# Mutating a nanobody against an MD-2-related lipid-recognition protein

Target, an MD-2-related lipid-recognition domain-containing protein from Mortierellaceae: MSFISGQIVPSPNAAGASHIGPNSRIEIHLNDVSLQDAPSTLLAEGIVITGPSSQLSFPIPFCLTYDHHRVEERFSYSISVRVTDLSPTKKDQLTWITTTRCSVLNCGNPKSDINVTVDPIVGDQ

Starting nanobody, numbered sequentially along the chain: DVQLQASGGGSVQAGGSLRLSCVASQNVSSFYSLGWYRQVPGSQRERVALIIDDYTDYAGSVEGRFTISRDNAKNSIYLQMNNLKPEDSAVYYCRASDDEDYWGQGTQVTVSS

Modelled complex:
Amino acid sequence: MSFISGQIVPSPNAAGASHIGPNSRIEIHLNDVSLQDAPSTLLAEGIVITGPSSQLSFPIPFCLTYDHHRVEERFSYSISVRVTDLSPTKKDQLTWITTTRCSVLNCGNPKSDINVTVDPIVGDQ
Amino acid sequence: DVQLQASGGGSVQAGGSLRLSCVASQNVSSFYSLGWYRQVPGSQRERVALIIDDYTDYAGSVEGRFTISRDNAKNSIYLQMNNLKPEDSAVYYCRASDDEDYWGQGTQVTVSS
């Protein structure tokens, strides 16, 4: 098993959130994205949940474990992040998402200090 | 060097419709995300609509009135705008993004009451 790690950071153009708030599900996916016009294939996943009285300040560290035998050097891989609201009133609404491709895992590339940029989803500011 | 050409803006009365188009110089399917943004003078550019794979999202102020779509054969993305309101008046910009951002030149939408 191998590790890939880094931090989730807000987009430079995001209106000023310093944290991901309570009642959030943060999904971090390592994807095989080699096939144009086809869905990506999930290689590894991390899930972080904030409770009703907690939050996580940016930068938010992550570490994913993956099977390096499933990595083919000629294939393309990326990290994506989606954050959803768990509160009853917002029922799985997306609150943050990656909108810029975060390419990783090629030809023995370093697998640490990756910055994964997320944008807030409009439902507001 | 990706080029995005936006068009379809114009003047329309409240309640009317417009369809914006954005033509890319390469396959729109090659981008991680596609979107439409708008800006009024003195304000920050705001996201109006977004496509990532099969996922779409809209600003709350346009939900149910605007529809983003793409046509991979024409290398184009579209914004269908229905039930336009004066507060929708802005310059609309298309965006295509992978590890870099590419922006159209903008097209003006003006909605009069």
């Amino acid at each position: 098993m191998s590790f890939i790690s880094g931090q989730i950071v807000p987009s430079p153009n995001a209106a000023g959130a310093s944290h991901i708030g309570p009642n959030s599900r943060i999904e971090i996916h390592l994807n095989d994205v080699s096939l144009q016009d086809a869905p990506s294939t999930l290689l590894a996943e991390g899930i972080v949940i904030t409770g009703p009285s907690s939050q996580l300040s940016f930068p938010i560290p992550f570490c994913l474990t993956y099977d390096h035998h499933r990595v083919e050097e000629r294939f393309s891989y990326s990290i994506s992040v989606r954050v959803t609201d768990l509160s009853p009133t917002k029922k799985d609404q997306l609150t943050w998402i990656t909108t810029t491709r975060c390419s990783v895992l090629n030809c023995g590339n370093p697998k640490s200090d990756i910055n994964v940029t997320v944008d807030p989803i409009v439902g507001d500011q | 060097d990706v080029q995005l050409q936006a068009s379809g803006g114009g003047s329309v009365q409240a309640g009317g419709s417009l369809r914006l188009s954005c033509v890319a110089s390469q396959n729109v399917s090659s981008f991680y995300s596609l979107g439409w943004y708008r800006q009024v003078p003195g304000s920050q550019r705001e996201r109006v609509a977004l496509i990532i794979d099969d996922y779409t999202d809209y600003a709350g102020s346009v939900e149910g009135r605007f529809t983003i779509s793409r046509d991979n054969a024409k290398n184009s993305i579209y914004l269908q705008m229905n039930n336009l309101k004066p507060e929708d008046s802005a310059v609309y910009y298309c965006r295509a993004s992978d590890d870099e951002d590419y922006w159209g030149q903008g097209t003006q939408v003006t909605v009069s009451s």

All structures and binding outcomes here are predictions, with no experimental measurements behind them.

## S to H at position 29, Y to H at position 32, L to W at position 50

In CDR1, S29 hydrogen-bonds to target D37, while Y32 hydrogen-bonds to target T98 and lies along T98 to R101. L50 in CDR2 touches target T99. Per the run, these mutations appear to compromise binding severely against the starting baseline. No reliable pose emerges. Losing Y32's broad contact is a plausible cause, though tryptophan could also crowd the interface.

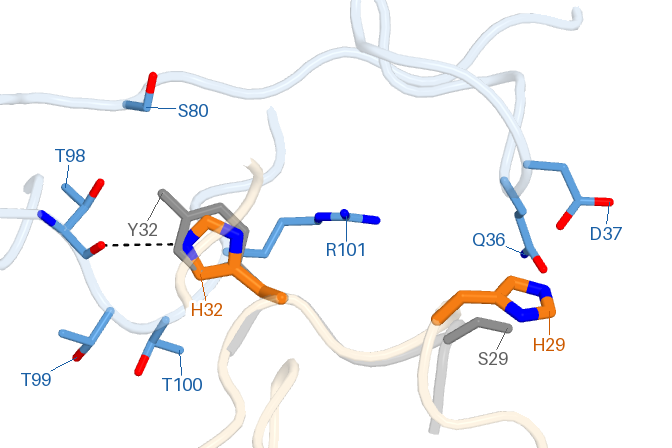
Y to H at 32 and S to H at 29 (old side chains gray, new orange), near target D37 and T98 to R101 (blue). These views use one predicted model apiece and draw its polar contacts as dashes; the description keeps to bonds found in a majority of the models.

## D to E at position 99

D99 in CDR3 only grazes target T100 and R101. Following this mutation, predicted binding is enhanced, and the variant becomes the baseline. E99 packs against target R101 and hydrogen-bonds to S103, while binder D98 gains a salt bridge to R101. The extra methylene probably brings the carboxylate within reach.

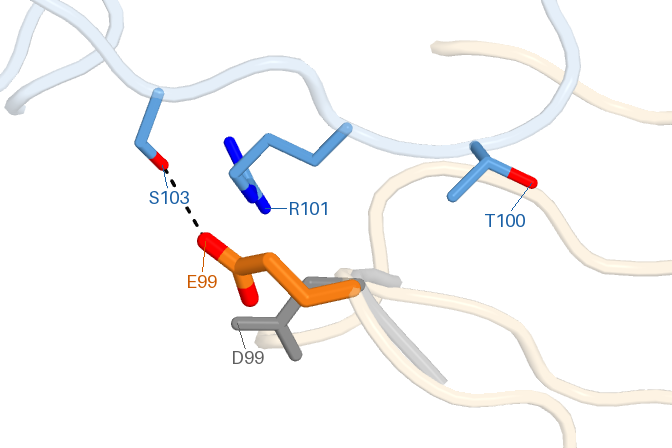
D to E at 99, beside target T100, R101 and S103.

## D to P at position 53, D to L at position 57, E to D at position 99

In CDR2, D53 brushes target S40 and D57 brushes I121; E99 engages target R101 and S103. From what the model says, this combination likely diminishes binding. P53 and L57 make no firm contact, and D99 falls short of its partners. Shortening position 99 probably contributes, since it reverses the previous gain.

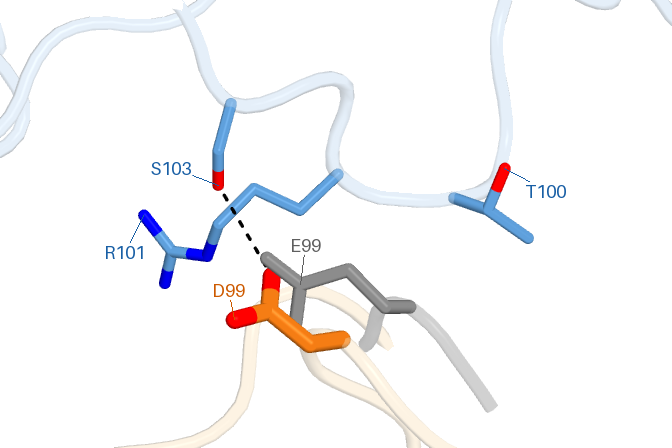
E to D at 99, beside target R101 and S103.

## Y to M at position 32, L to N at position 50, Y to L at position 55

Y32 and L50 meet the target around T99, and Y55 in CDR2 rests on target R82, L94 and I97. Per the run, the variant appears to weaken binding sharply. It has no dependable pose. Both variants lacking a six-membered ring at 32 fare badly, but both also alter 50, so the cause stays open.

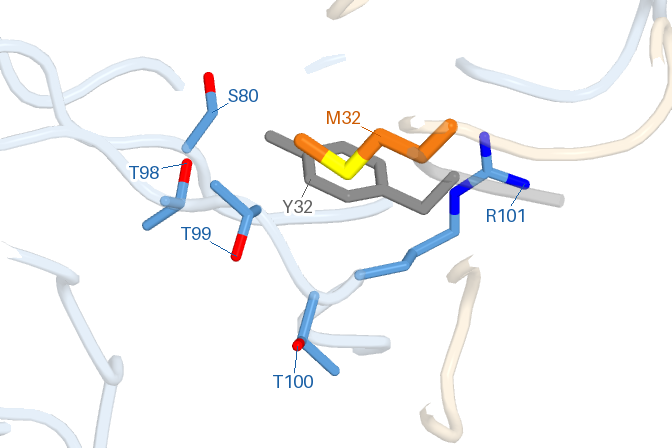
Y to M at 32, near target T98 to R101.

## N to T at position 27, D to Y at position 57, R to L at position 95

N27 in CDR1 skims target Q36, D57 skims target I121, and R95 in CDR3 hydrogen-bonds to target T99. Following these mutations, modelled binding is essentially unaltered, so the baseline stays. Y57 packs against target I121 and hydrogen-bonds to the V122 backbone, while L95 loses contact and T27 remains marginal. Gain and loss may cancel.

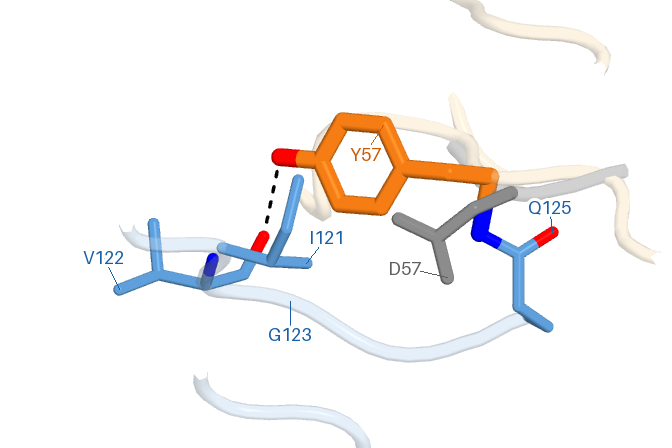
D to Y at 57, beside target I121 and V122.

## S to Q at position 33

S33 in CDR1 sits against target T99 and hydrogen-bonds to its backbone. From what the model says, glutamine likely diminishes binding greatly. The complex cannot be placed with confidence. A serine this close to the target backbone probably leaves no room for a longer side chain.

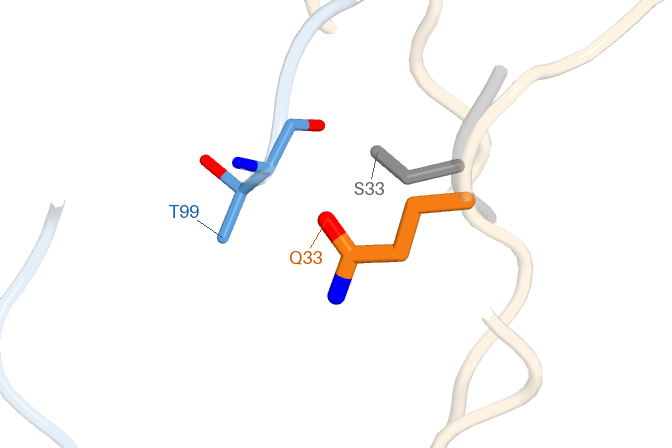
S to Q at 33, beside target T99.

## Y to L at position 55, D to N at position 57, D to I at position 101

Y55 covers target R82, L94 and I97. D57 lightly touches target I121, and D101 in CDR3 lightly touches target T100. Per the run, these mutations appear to boost binding substantially, and all three enter the baseline. L55 keeps target R82 and L94, N57 stays peripheral, and I101 packs against target T100. Binder D53 gains a hydrogen bond to target S40. Shedding two poorly paired charges and adding nonpolar contact may explain the gain, though no mutation is isolated.

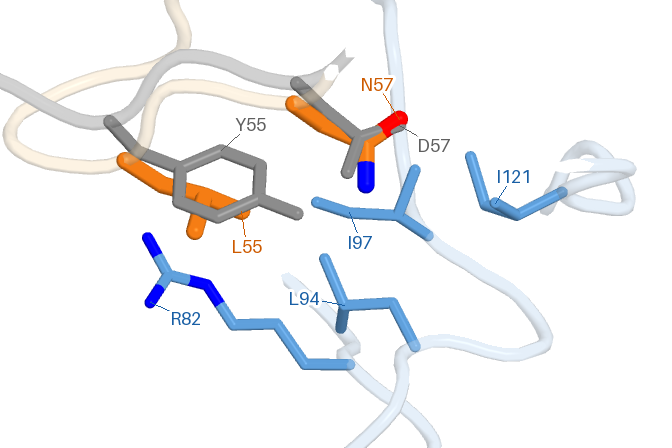
Y to L at 55 and D to N at 57, near target R82, L94, I97 and I121.

## D to G at position 54

D54 in CDR2 leans on target P39. Following this mutation, predicted binding is greatly reduced. G54 makes no lasting contact, and binder I52 lets go of target T99. Glycine may loosen the loop as well as removing its charge.

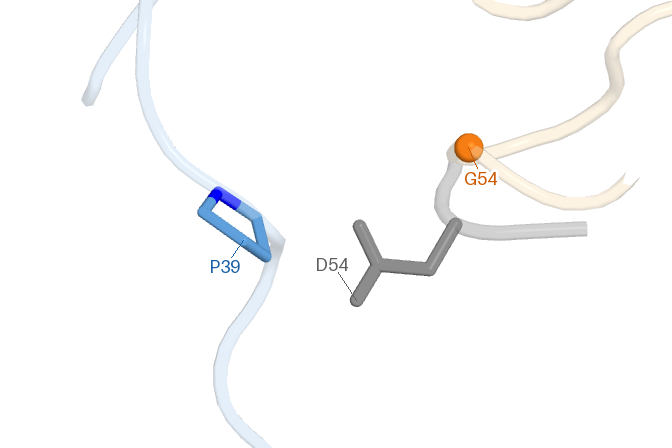
D to G at 54, beside target P39.

## L to Y at position 55, S to N at position 97, D to E at position 98

L55 contacts target R82 and L94. In CDR3, S97 hydrogen-bonds to the target T99 backbone and touches T100, while D98 pairs backbone to backbone with target R101. From what the model says, the variant likely binds far more weakly. No credible pose is found. Tyrosine at 55 was accommodated earlier, so suspicion falls on the larger CDR3 residues.

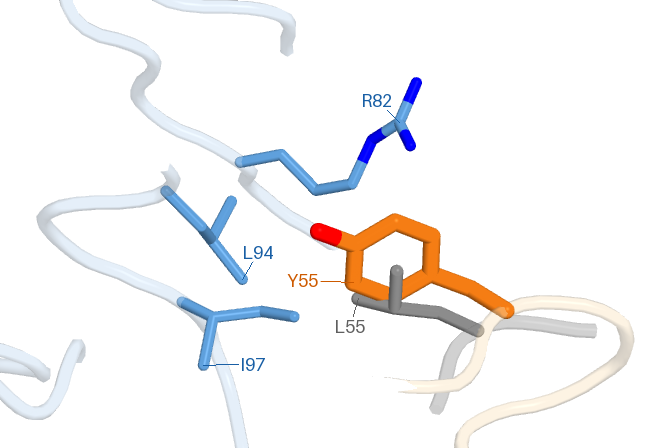
L to Y at 55, near target R82, L94 and I97.

## I to L at position 52, D to E at position 54, T to I at position 56

In CDR2, I52 packs against target I97 and T99, D54 meets target P39, and T56 has no stable partner. Per the run, these mutations appear to be neutral and are not kept. L52 retains target I97, while E54 and I56 make no consistent contact. The P39 contact therefore seems dispensable.

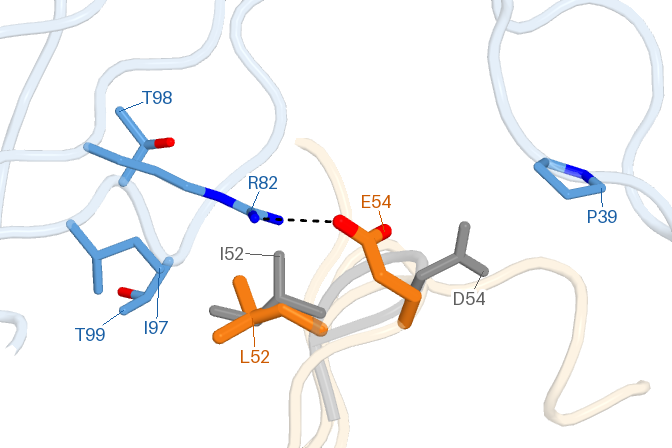
I to L at 52 and D to E at 54, near target P39, I97 and T99.

## D to M at position 54

The baseline's D54 again lies against target P39. Following this mutation, computed binding is reduced. M54 preserves that contact, but binder Y32 loses its packing on target T98 and its bond to that backbone, despite new hydrogen bonds elsewhere. Alongside the glycine and glutamate variants, this suggests that charge at 54 matters more than packing.

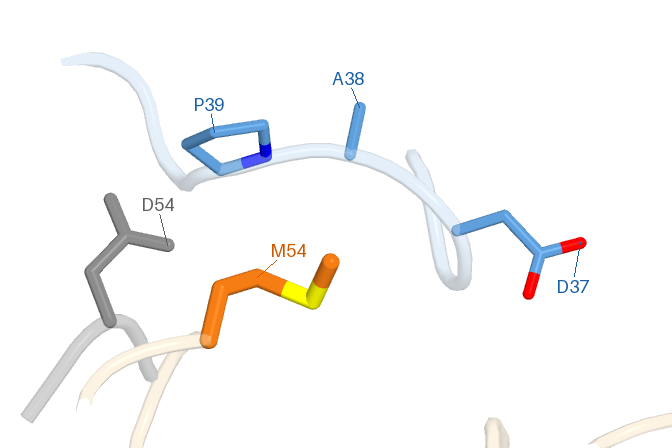
D to M at 54, near target D37, A38 and P39.

## V to I at position 28, I to L at position 52, D to E at position 53

V28 in CDR1 has no steady partner, I52 touches target I97 and T99, and D53 hydrogen-bonds to the side chain and backbone of target S40. From what the model says, this set likely enhances binding, and it becomes the baseline. I28 stays uninvolved and L52 keeps target I97. E53 retains both bonds and adds packing against target S40, while binder D54 gains a salt bridge to target R82. Glutamate's reach may seat the loop better, though the credit cannot be divided.

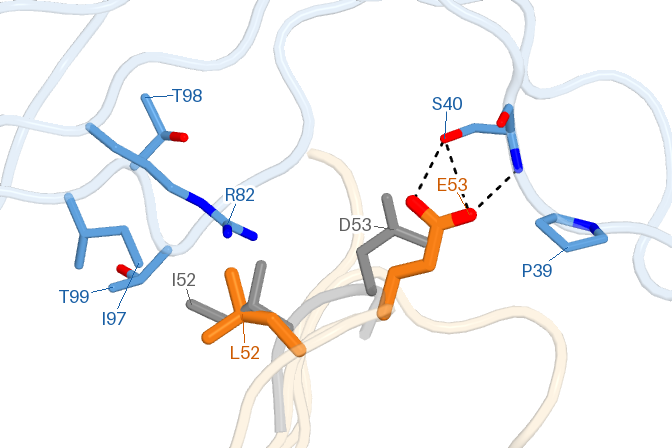
D to E at 53 and I to L at 52, near target S40, R82 and I97.

## S to D at position 30, L to D at position 50, L to I at position 52

S30 in CDR1 makes a backbone hydrogen bond with target R101. L50 now only grazes target T99, and L52 touches target I97. Per the run, these mutations appear to compromise binding heavily. D30 keeps its bond and I52 regains target T99, but D50 makes no contact and binder E53 loses target S40. An unpaired charge replacing leucine at 50 may disturb CDR2.

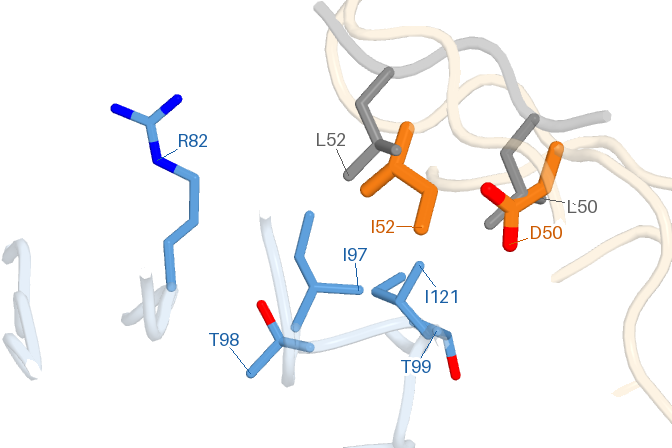
L to I at 52 and L to D at 50, near target I97 and T99.

## S to A at position 30, Y to F at position 32, D to G at position 98

S30 and D98 form backbone bonds with target R101, and Y32 hydrogen-bonds to target T98. Following these mutations, predicted binding is reduced. Both backbone bonds survive and A30 picks up target Q36. F32 keeps the ring's packing but loses the hydrogen bonds, and binder S97 stops packing against target T100. The missing hydroxyl and a more flexible CDR3 are both plausible costs.

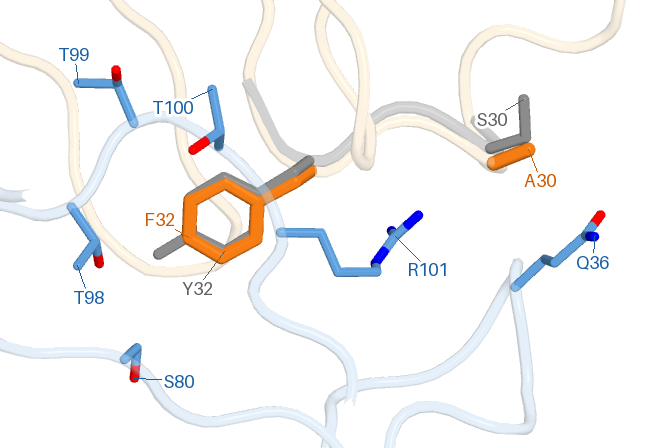
Y to F at 32 and S to A at 30, near target Q36 and T98 to R101.

## D to E at position 54, L to F at position 55, D to G at position 98

D54 forms a salt bridge with target R82, L55 touches target R82 and L94, and D98 pairs with the target R101 backbone. From what the model says, the variant likely diminishes binding by a wide margin. The bridge and backbone bond persist, but F55 trades target R82 for I97. Binder E53 loses much of its hold on target S40, and binder S97 again leaves target T100. The ring may displace CDR2 while glycine loosens CDR3.

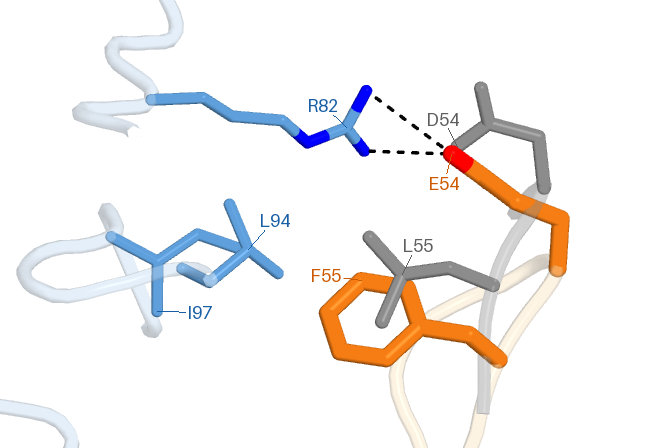
L to F at 55 and D to E at 54, near target R82, L94 and I97.

## E to D at position 53, L to Y at position 55, N to D at position 57

E53 holds target S40, L55 meets target R82 and L94, and N57 brushes target L94 and I121. Per the run, restoring the starting residues appears to weaken binding. Y55 keeps leucine's partners and D57 stays marginal, but D53 retains just one hydrogen bond to target S40. That shorter reach may contribute, as may the returning charge at 57.

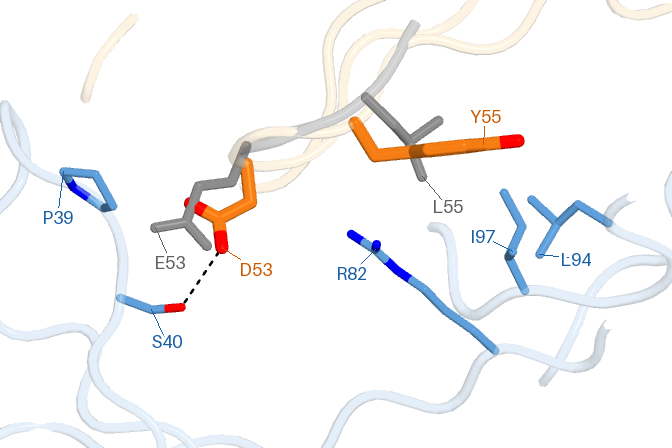
E to D at 53 and L to Y at 55, near target S40, R82 and L94.

## The best design and what the target asks for

The best design carries I28, L52, E53, L55, N57, E99 and I101. It has a confidently modelled interface and is predicted to bind far better than the start.

Final sequence: DVQLQASGGGSVQAGGSLRLSCVASQNISSFYSLGWYRQVPGSQRERVALILEDLTNYAGSVEGRFTISRDNAKNSIYLQMNNLKPEDSAVYYCRASDEEIYWGQGTQVTVSS

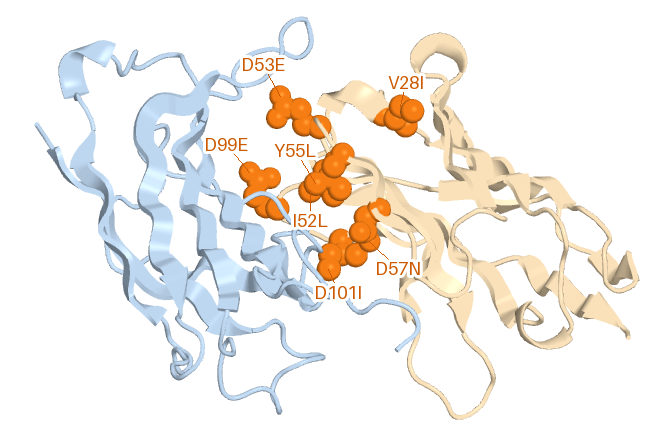
The final complex, with the target pale blue, the binder pale orange and mutated side chains as orange spheres.

The predictions favor a binder built around target T98 to S103. That stretch suits tyrosine at binder position 32, small serines at 33 and 97, backbone hydrogen bonds from 30 and 98, and glutamate at 99 to reach target R101 and S103. Binder R95 bonds to target T99, and binder I101 covers target T100.

In CDR2, they favor aliphatic residues at 52 and 55 against target I97 and L94, glutamate at 53 for target S40, and aspartate at 54 near target R82. Framework R47 adds contact with target I121 and V122.

The clearest things to avoid, each tested alone, are glutamine at 33 and glycine or methionine at 54. Replacing L50, Y32 or D98 also accompanies weaker predicted binding every time, though always alongside other mutations.